The starting design is a 75-residue helical minibinder set against a DUF6881 domain-containing protein from Streptomyces.

Target sequence: MEYWKVEWLHDFPSEPVIFYSEIGEDGYEVRKVQRYRNGRTLKADELHESGDIGLSEIPVGSIEDVASQPEFSAFVITRDEFEKEWQSAPWPVERK

Starting binder sequence: QSEEIIREAEELARLAADRVAARYPGLTDDQIEELYEILREAFLRILEENGGVRYNIIIQREIHREVMEFLRRFQ

Structure prediction before any mutation:
């Protein structure tokens, strides 16, 4: 397992600004947390997704590729740092 | 250039469609192939607009929205 924190620099009022991902050995996300500009969060796993948040349907690639893009900052974080965000985040309200 | 982008879009679309098929076993082979075609066109558009394949959270969010919209048609 590897854990990422990705910051997204943008001016959209309703898109997430920080992503936390738990990434399996096959490169797919296992759990995800999104933080929005107003501080609100959402979380997702394989069984709990919505149109607003869900696990990547493709492998996420390398953190170096993410960090090479000017609108993103990307960091490997610890499991404990991820768990703090995961435990405080609510599930998406609607599955449909 | 164009050929490389097409090949990458097809590879990503196949990966994504197969991933969805594994998670939603009630989809038929015909439905999975329809999803593949939808995702192929989405990936092709995104890759052409962004000059190649890179991990990009915007791409992932866009593809996920396409997948969820497709799945909603069968609920």
């Amino acid at each position: 397992m590897e854990y990422w924190k990705v910051e997204w620099l943008h001016d959209f009022p309703s898109e997430p600004v920080i992503f936390y991902s738990e990434i399996g050995e096959d490169g797919y996300e296992v759990r995800k947390v999104q933080r929005y500009r107003n501080g609100r969060t959402l979380k997702a796993d394989e069984l709990h997704e919505s149109g607003d948040i869900g696990l990547s349907e493709i492998p996420v690639g390398s953190i170096e590729d993410v960090a090479s893009q000017p609108e993103f900052s990307a960091f490997v974080i610890t499991r404990d740092e991820f768990e703090k965000e995961w435990q405080s985040a609510p599930w998406p309200v609607e599955r449909k | 250039q164009s050929e490389e982008i097409i090949r990458e879009a097809e590879e990503l679309a196949r990966l994504a469609a197969d991933r969805v098929a594994a998670r939603y076993p009630g989809l038929t082979d015909d439905q999975i192939e329809e999803l593949y075609e939808i995702l192929r066109e989405a990936f092709l558009r995104i890759l052409e607009e962004n000059g190649g394949v890179r991990y990009n959270i915007i791409i992932q969010r866009e593809i996920h929205r396409e997948v969820m919209e497709f799945l909603r048609r069968f609920q």

The binder's third helix and the loop before it form most of the interface. Binder Y55, I57 and I58 cover nonpolar target side chains, R61 and R65 pair with target E15, and H64 lies along the target loop from E49 to E57. The first helix rests beside target Y28, E57 and I58.

All structures and outcomes here are computed predictions, not laboratory measurements. Each variant is built from and compared with the reference, the best design so far, and its edits carry forward only if it becomes the new reference.

What happens with I58L and Q60E together, that is, I58->L and Q60->E in helix 3? Binder I58 touches target W8, and Q60 hydrogen-bonds to target S56.

Result: The pair is predicted to weaken binding. L58 still meets target W8. E60 loses the hydrogen bond and gains a salt bridge to target K32, but sits near target E29, where repulsion may outweigh that gain.

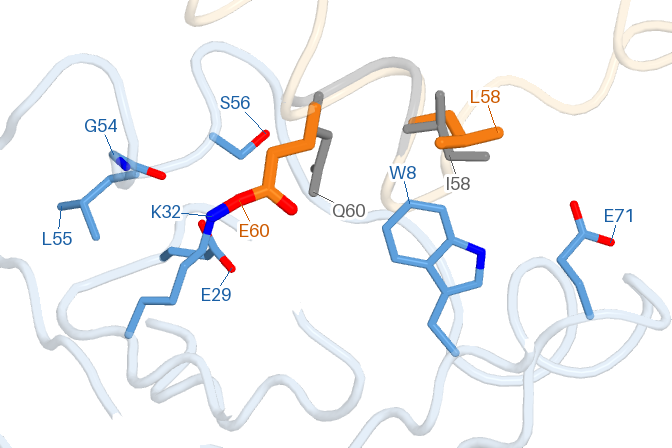
I58->L and Q60->E near target W8, E29, K32 and S56, with old side chains gray, new ones orange and target residues blue. Only one of the repeated predictions is pictured each time, with dashes for its possible hydrogen bonds; the discussion ignores those that don't recur across predictions.

What does H64->N do in helix 3? The histidine rests against target E49, G54 and E57, hydrogen-bonding to E57 and the S50 backbone.

Result: The calculation strongly disfavors it. N64 only grazes target G54, L55 and E57. Asparagine is probably too short to span this loop and make either hydrogen bond.

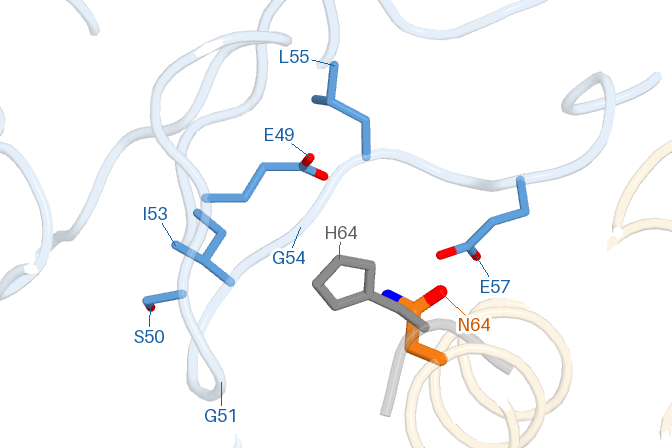
H64->N beside target S50, G54 and E57.

How do L15->H and A16->G fare in helix 1? Binder L15 brushes target Y28 and E57 through P59, while A16 sits against target E57.

Result: This variant is far less likely to bind, by the model. H15 hydrogen-bonds to target Y28, but G16 hardly reaches target E57, which loses binder H64 and pairs with binder R19 and R23. That rearrangement, or glycine's tendency to loosen helices, may be responsible.

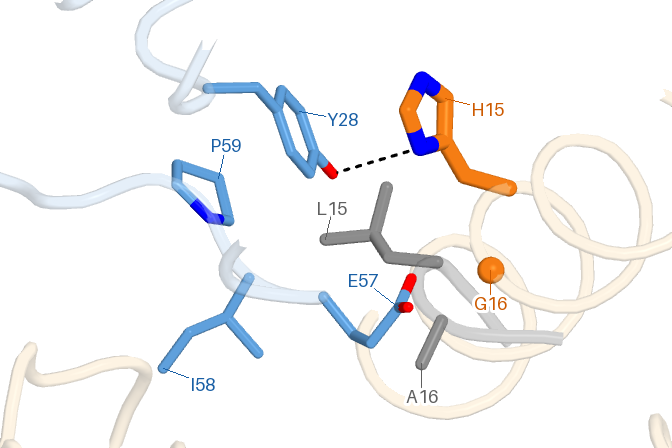
L15->H and A16->G beside target Y28 and E57.

What follows from R61->Q and I63->V in helix 3? R61 forms a salt bridge with target E15, lies on P16 and F19, and hydrogen-bonds to Q34 and the D52 backbone. Binder I63 skims target E57.

Result: The edits are predicted to destabilize the complex. Q61 retains only target F19, and V63 remains marginal. The loss of arginine's polar network is the likelier cause, though the edits are not separated.

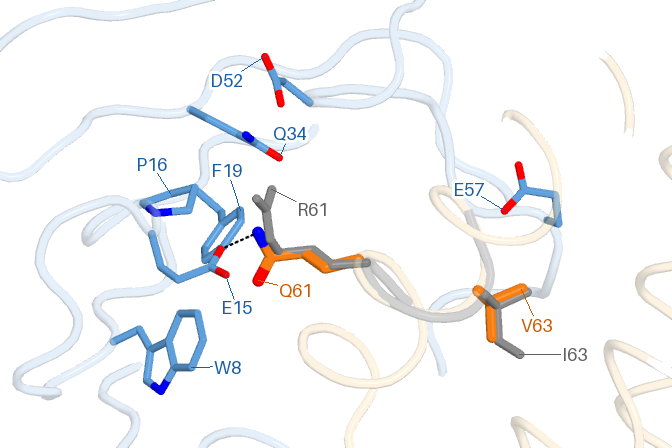
R61->Q and I63->V with target E15, F19, Q34, D52 and E57.

What about V53->H, in the loop before helix 3? The valine has no lasting contact with the target.

Result: Predicted binding is about the same. H53 reaches target Q69, but this peripheral contact seems to add little.

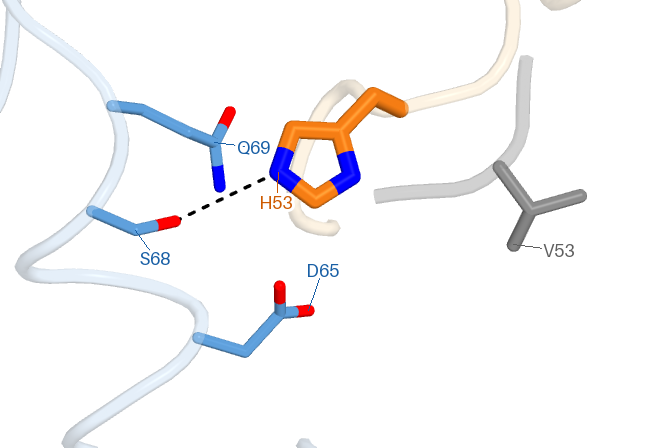
V53->H near target D65, S68 and Q69, with the old binder overlaid on the new pose.

What does I58->L do alone? The binder's isoleucine leans on target W8.

Result: The calculation has no clear preference. Leucine, similar in size and also nonpolar, keeps that contact. This points to Q60->E as the liability in the earlier pair.

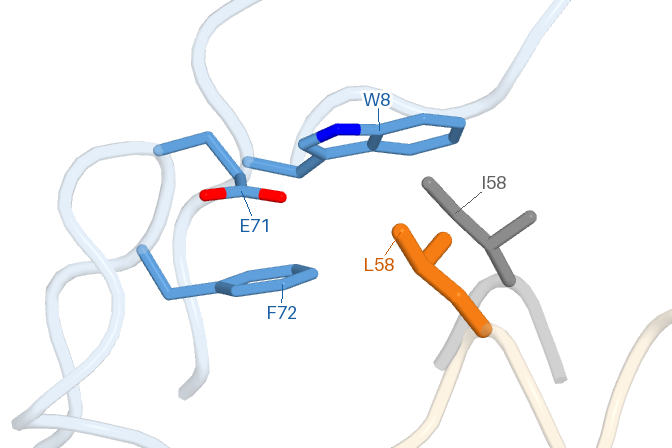
I58->L beside target W8, E71 and F72.

How does R61->Q behave alongside M68->N? Binder R61 holds its network around target E15, and M68, farther along helix 3, covers target S50 and G51.

Result: The combination is computed to be unfavorable. Q61 again touches only target F19, and N68 only target G51. Both shorter side chains give up contacts, so either may contribute.

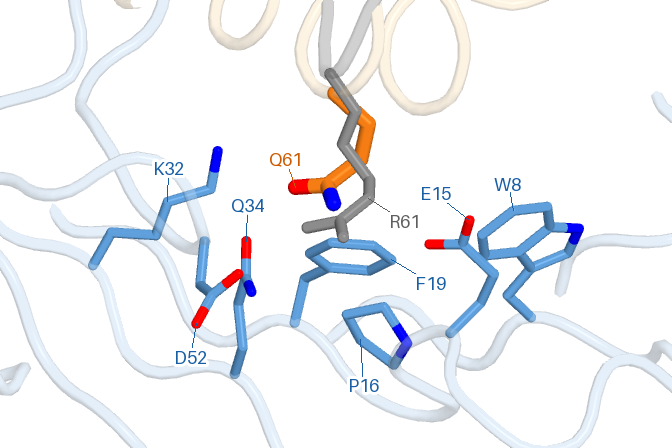
R61->Q among target E15, F19, Q34 and D52.

What comes of L15->I with I58->K? Binder L15 lies at the fringe of target I58 and its neighbors, and binder I58 contacts target W8.

Result: These edits are predicted to strengthen binding, and the variant becomes the reference. I15 settles against target I58, while K58 keeps target W8, plausibly through its long carbon chain. Binder Y55 shifts from target V66 to G61 and D65, and binder V53 meets target Q69. Closer packing may explain the gain, but neither edit can be credited alone.

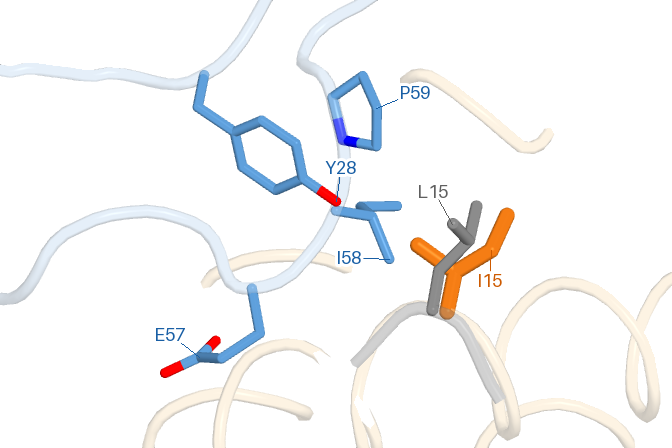
L15->I beside target Y28, E57, I58 and P59.

What is the effect of M68->T? The methionine stretches across target S50 and G51.

Result: The model makes this variant less likely to bind. T68 scarcely reaches either residue, and binder H64 loses its packing against target E57. A short, branched side chain probably lacks the necessary reach.

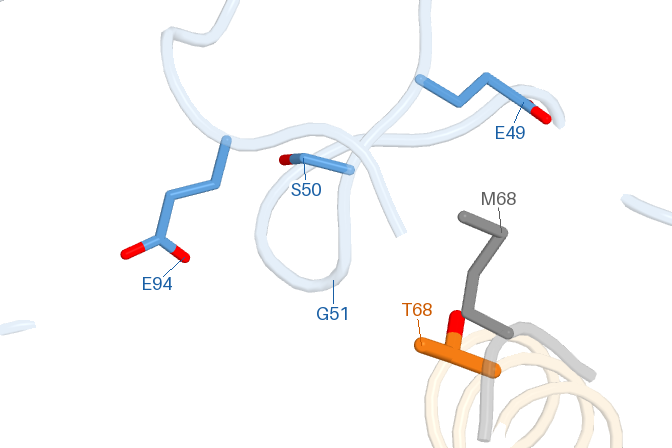
M68->T near target E49, S50 and G51.

How does N56->Y fare in the binder's loop? The asparagine hydrogen-bonds to target Q69 and lies against Q69 and F72.

Result: It is disfavored by the calculation. Y56 touches both residues but makes no hydrogen bond, suggesting that aromatic bulk cannot replace that polar link.

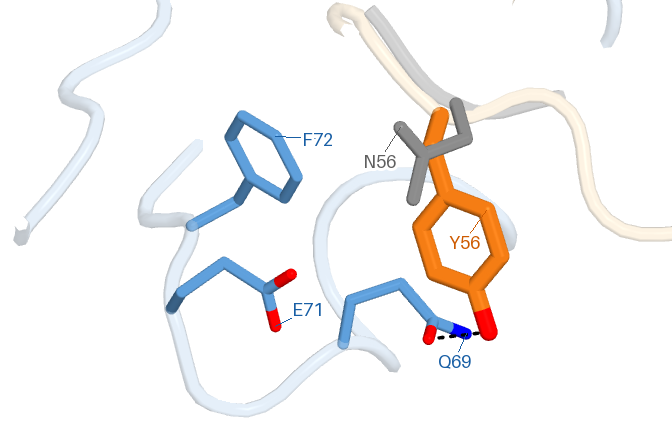
N56->Y beside target Q69, E71 and F72.

What do H64->Q and V67->I do together? Binder H64 bridges the target's S50 backbone and E57, and binder V67, a helical turn away, touches that same glutamate.

Result: They are predicted to weaken binding greatly. Q64 keeps the bond to target S50 and contact with G54 but loses E49 and E57. Since I67 preserves the valine's contact, suspicion falls on the missing histidine.

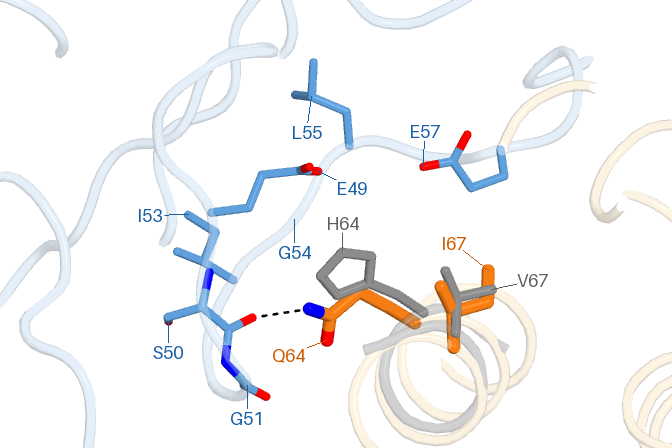
H64->Q and V67->I along target E49, S50, G54 and E57.

What about R19->K and R23->I in helix 1? R19 rests on target Y28 and E57, while R23 pairs with target E49 and hydrogen-bonds to the E46 backbone.

Result: Computed binding hardly changes. K19 keeps both contacts, and I23 simply touches target E46. The lost polar links may be worth little because water competes for them at the interface's edge.

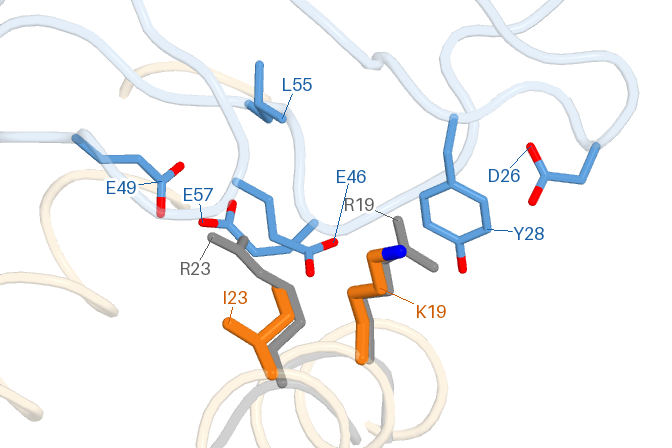
R19->K and R23->I near target Y28, E46, E49 and E57.

What does L12->W change? This helix 1 leucine sits against target I58.

Result: The variant is about as likely to bind as the reference, by the model. W12 holds target I58, but binder I15 and F43 lose it. Despite new hydrogen bonds elsewhere, the large ring appears mainly to trade one set of contacts for another.

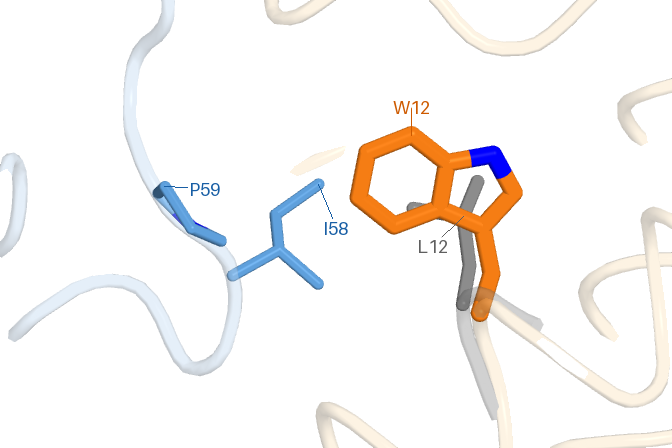
L12->W beside target I58 and P59.

How do F43->V and K58->W fare? Binder F43 reaches from helix 2 to target I58, and K58 lies along target W8.

Result: The predicted stability of the complex is essentially unchanged. V43 falls out of contact, while W58 spreads over target W8, F12 and E15. A loss and a gain may cancel, or neither may matter much.

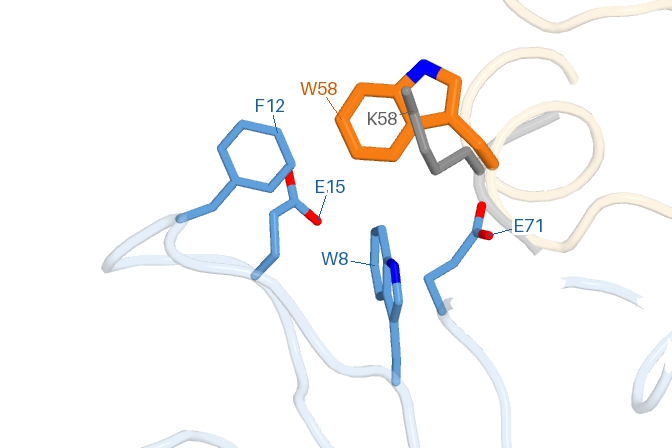
K58->W beside target W8, F12 and E15.

What does A16->G do by itself? The alanine's methyl group meets target E57.

Result: The edit is computed to be unfavorable. G16 makes only glancing contact with target E57 and I58. Removing the methyl probably costs both packing and helix stability, which may also account for part of the earlier loss with L15->H.

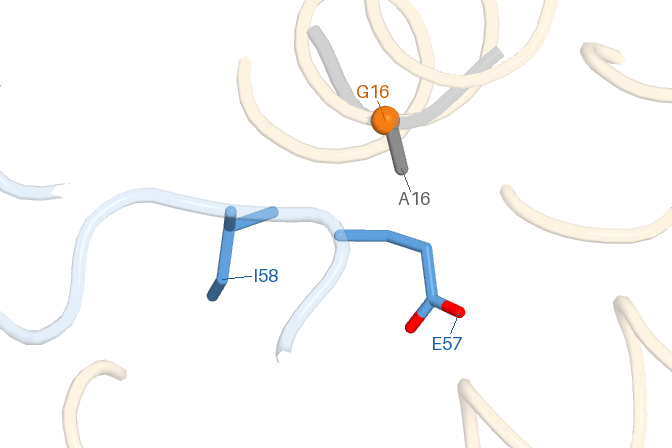
A16->G next to target E57 and I58.

And H64->Q by itself? The histidine ring lies on target E49, G54 and E57, with hydrogen bonds to S50 and E57.

Result: It is predicted to destabilize the complex severely, even without V67->I. Q64 again retains target S50 and G54 but misses E49 and E57. With both amide replacements faring poorly, the rigid ring and its two nitrogens seem particularly suited to bridging this loop.

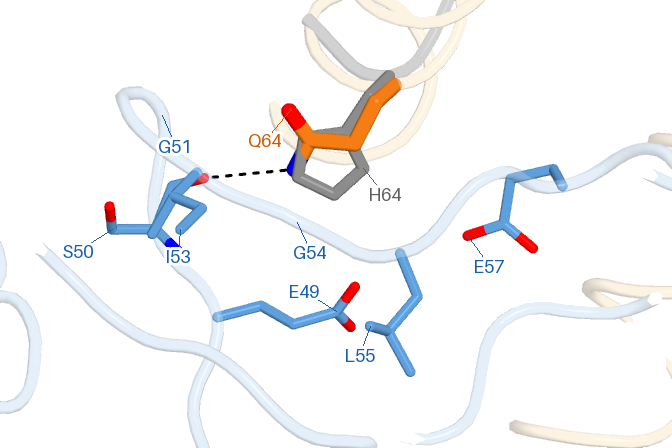
H64->Q among target E49, S50, G54 and E57.

What happens with Y55->F and R61->A? In the binder's loop, Y55 covers target P59, V60, G61 and D65, and its backbone bonds to Q69. Binder R61 engages target E15, P16, F19, Q34 and D52.

Result: The calculation heavily disfavors the pair. F55 keeps just the backbone bond, and A61 has no persistent contact. Losing the arginine network is probably costly, and the loss of tyrosine's packing may add to it.

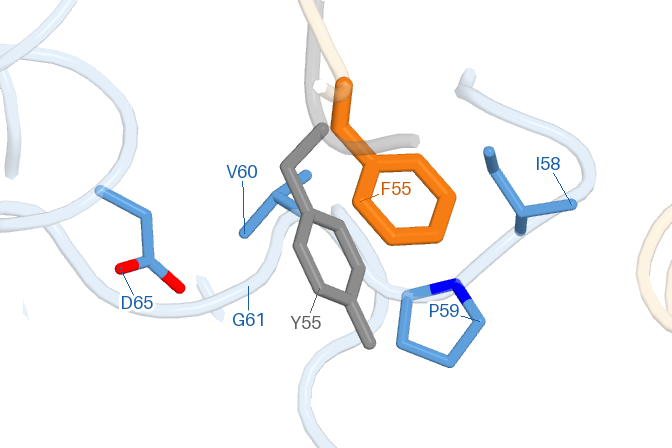
Y55->F near target P59, V60, G61 and D65.

What does I57->P do at the start of helix 3? The isoleucine sits on a nonpolar patch formed by target V6, F19 and F72.

Result: Proline is predicted to strengthen binding, and this variant becomes the reference. P57 keeps all three contacts, binder Q60 gains hydrogen bonds to target K32 and the G54 backbone, and binder Y55 returns to target V66. Proline often suits a helix's first turn, and its rigidity may help position these neighbors.

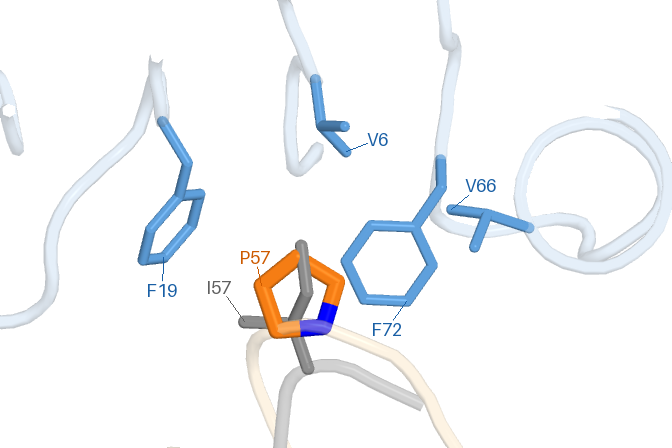
I57->P against target V6, F19, V66 and F72.

How do N56->Y and Q60->Y fare together? Binder N56 bonds to target Q69 and touches F72. Binder Q60 bonds to target K32 and the G54 backbone while resting on S56.

Result: By the model, the variant is much less likely to bind. Y56 moves to target V66, Y60 lies on target S56 and I58, and the hydrogen bonds at both positions disappear. Binder P57 also loses target V6, so the two bulky rings may unseat the surrounding packing.

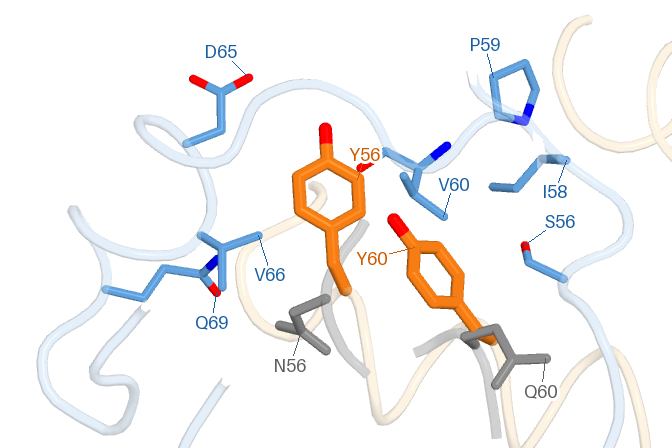
N56->Y and Q60->Y near target S56, I58, V66 and Q69.

The best design overall carries L15->I, I58->K and I57->P. The calculation favors it strongly over the starting design, and its interface is predicted with confidence.

Final binder sequence: QSEEIIREAEELARIAADRVAARYPGLTDDQIEELYEILREAFLRILEENGGVRYNPKIQREIHREVMEFLRRFQ

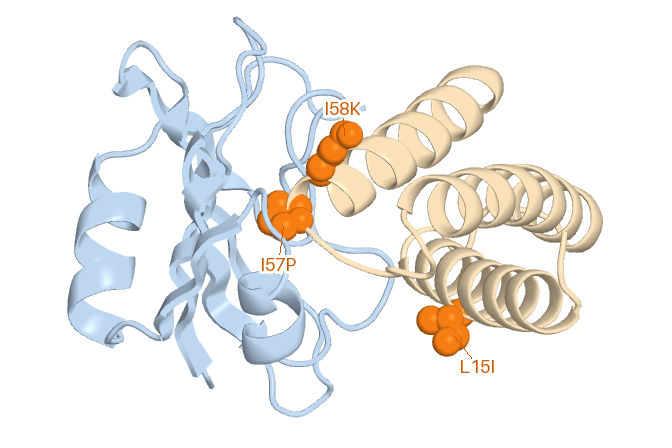
The final complex, with the target pale blue, the binder pale orange and side chains that differ from the start as orange spheres.

What does this target want from a binder?

The predictions favor a third helix with well-placed polar side chains. The clearest preference is histidine at binder position 64, bridging the target's S50 backbone and E57. Arginine at 61, reaching target E15, Q34 and D52, and glutamine at 60, beside target K32 and G54, also appear important, though that evidence comes from paired edits. In the preceding loop, asparagine at 56 supplies a hydrogen bond to target Q69.

Around these, the model favors close packing: binder P57 on target V6, F19 and F72, binder A16 against target E57, and the long binder M68 over target S50 and G51. Binder I15 and Y55 belong to the favored arrangement, although neither is tested alone. Binder positions 12, 19, 23, 43, 53 and 58 seem more tolerant, with every side chain tried at 58 keeping contact with target W8.

The predictions argue against shortening binder residues 61 or 68, an amide at 64, glycine at 16, a negative charge at 60 near target E29, and bulky rings in place of the hydrogen-bonding amides at 56 and 60.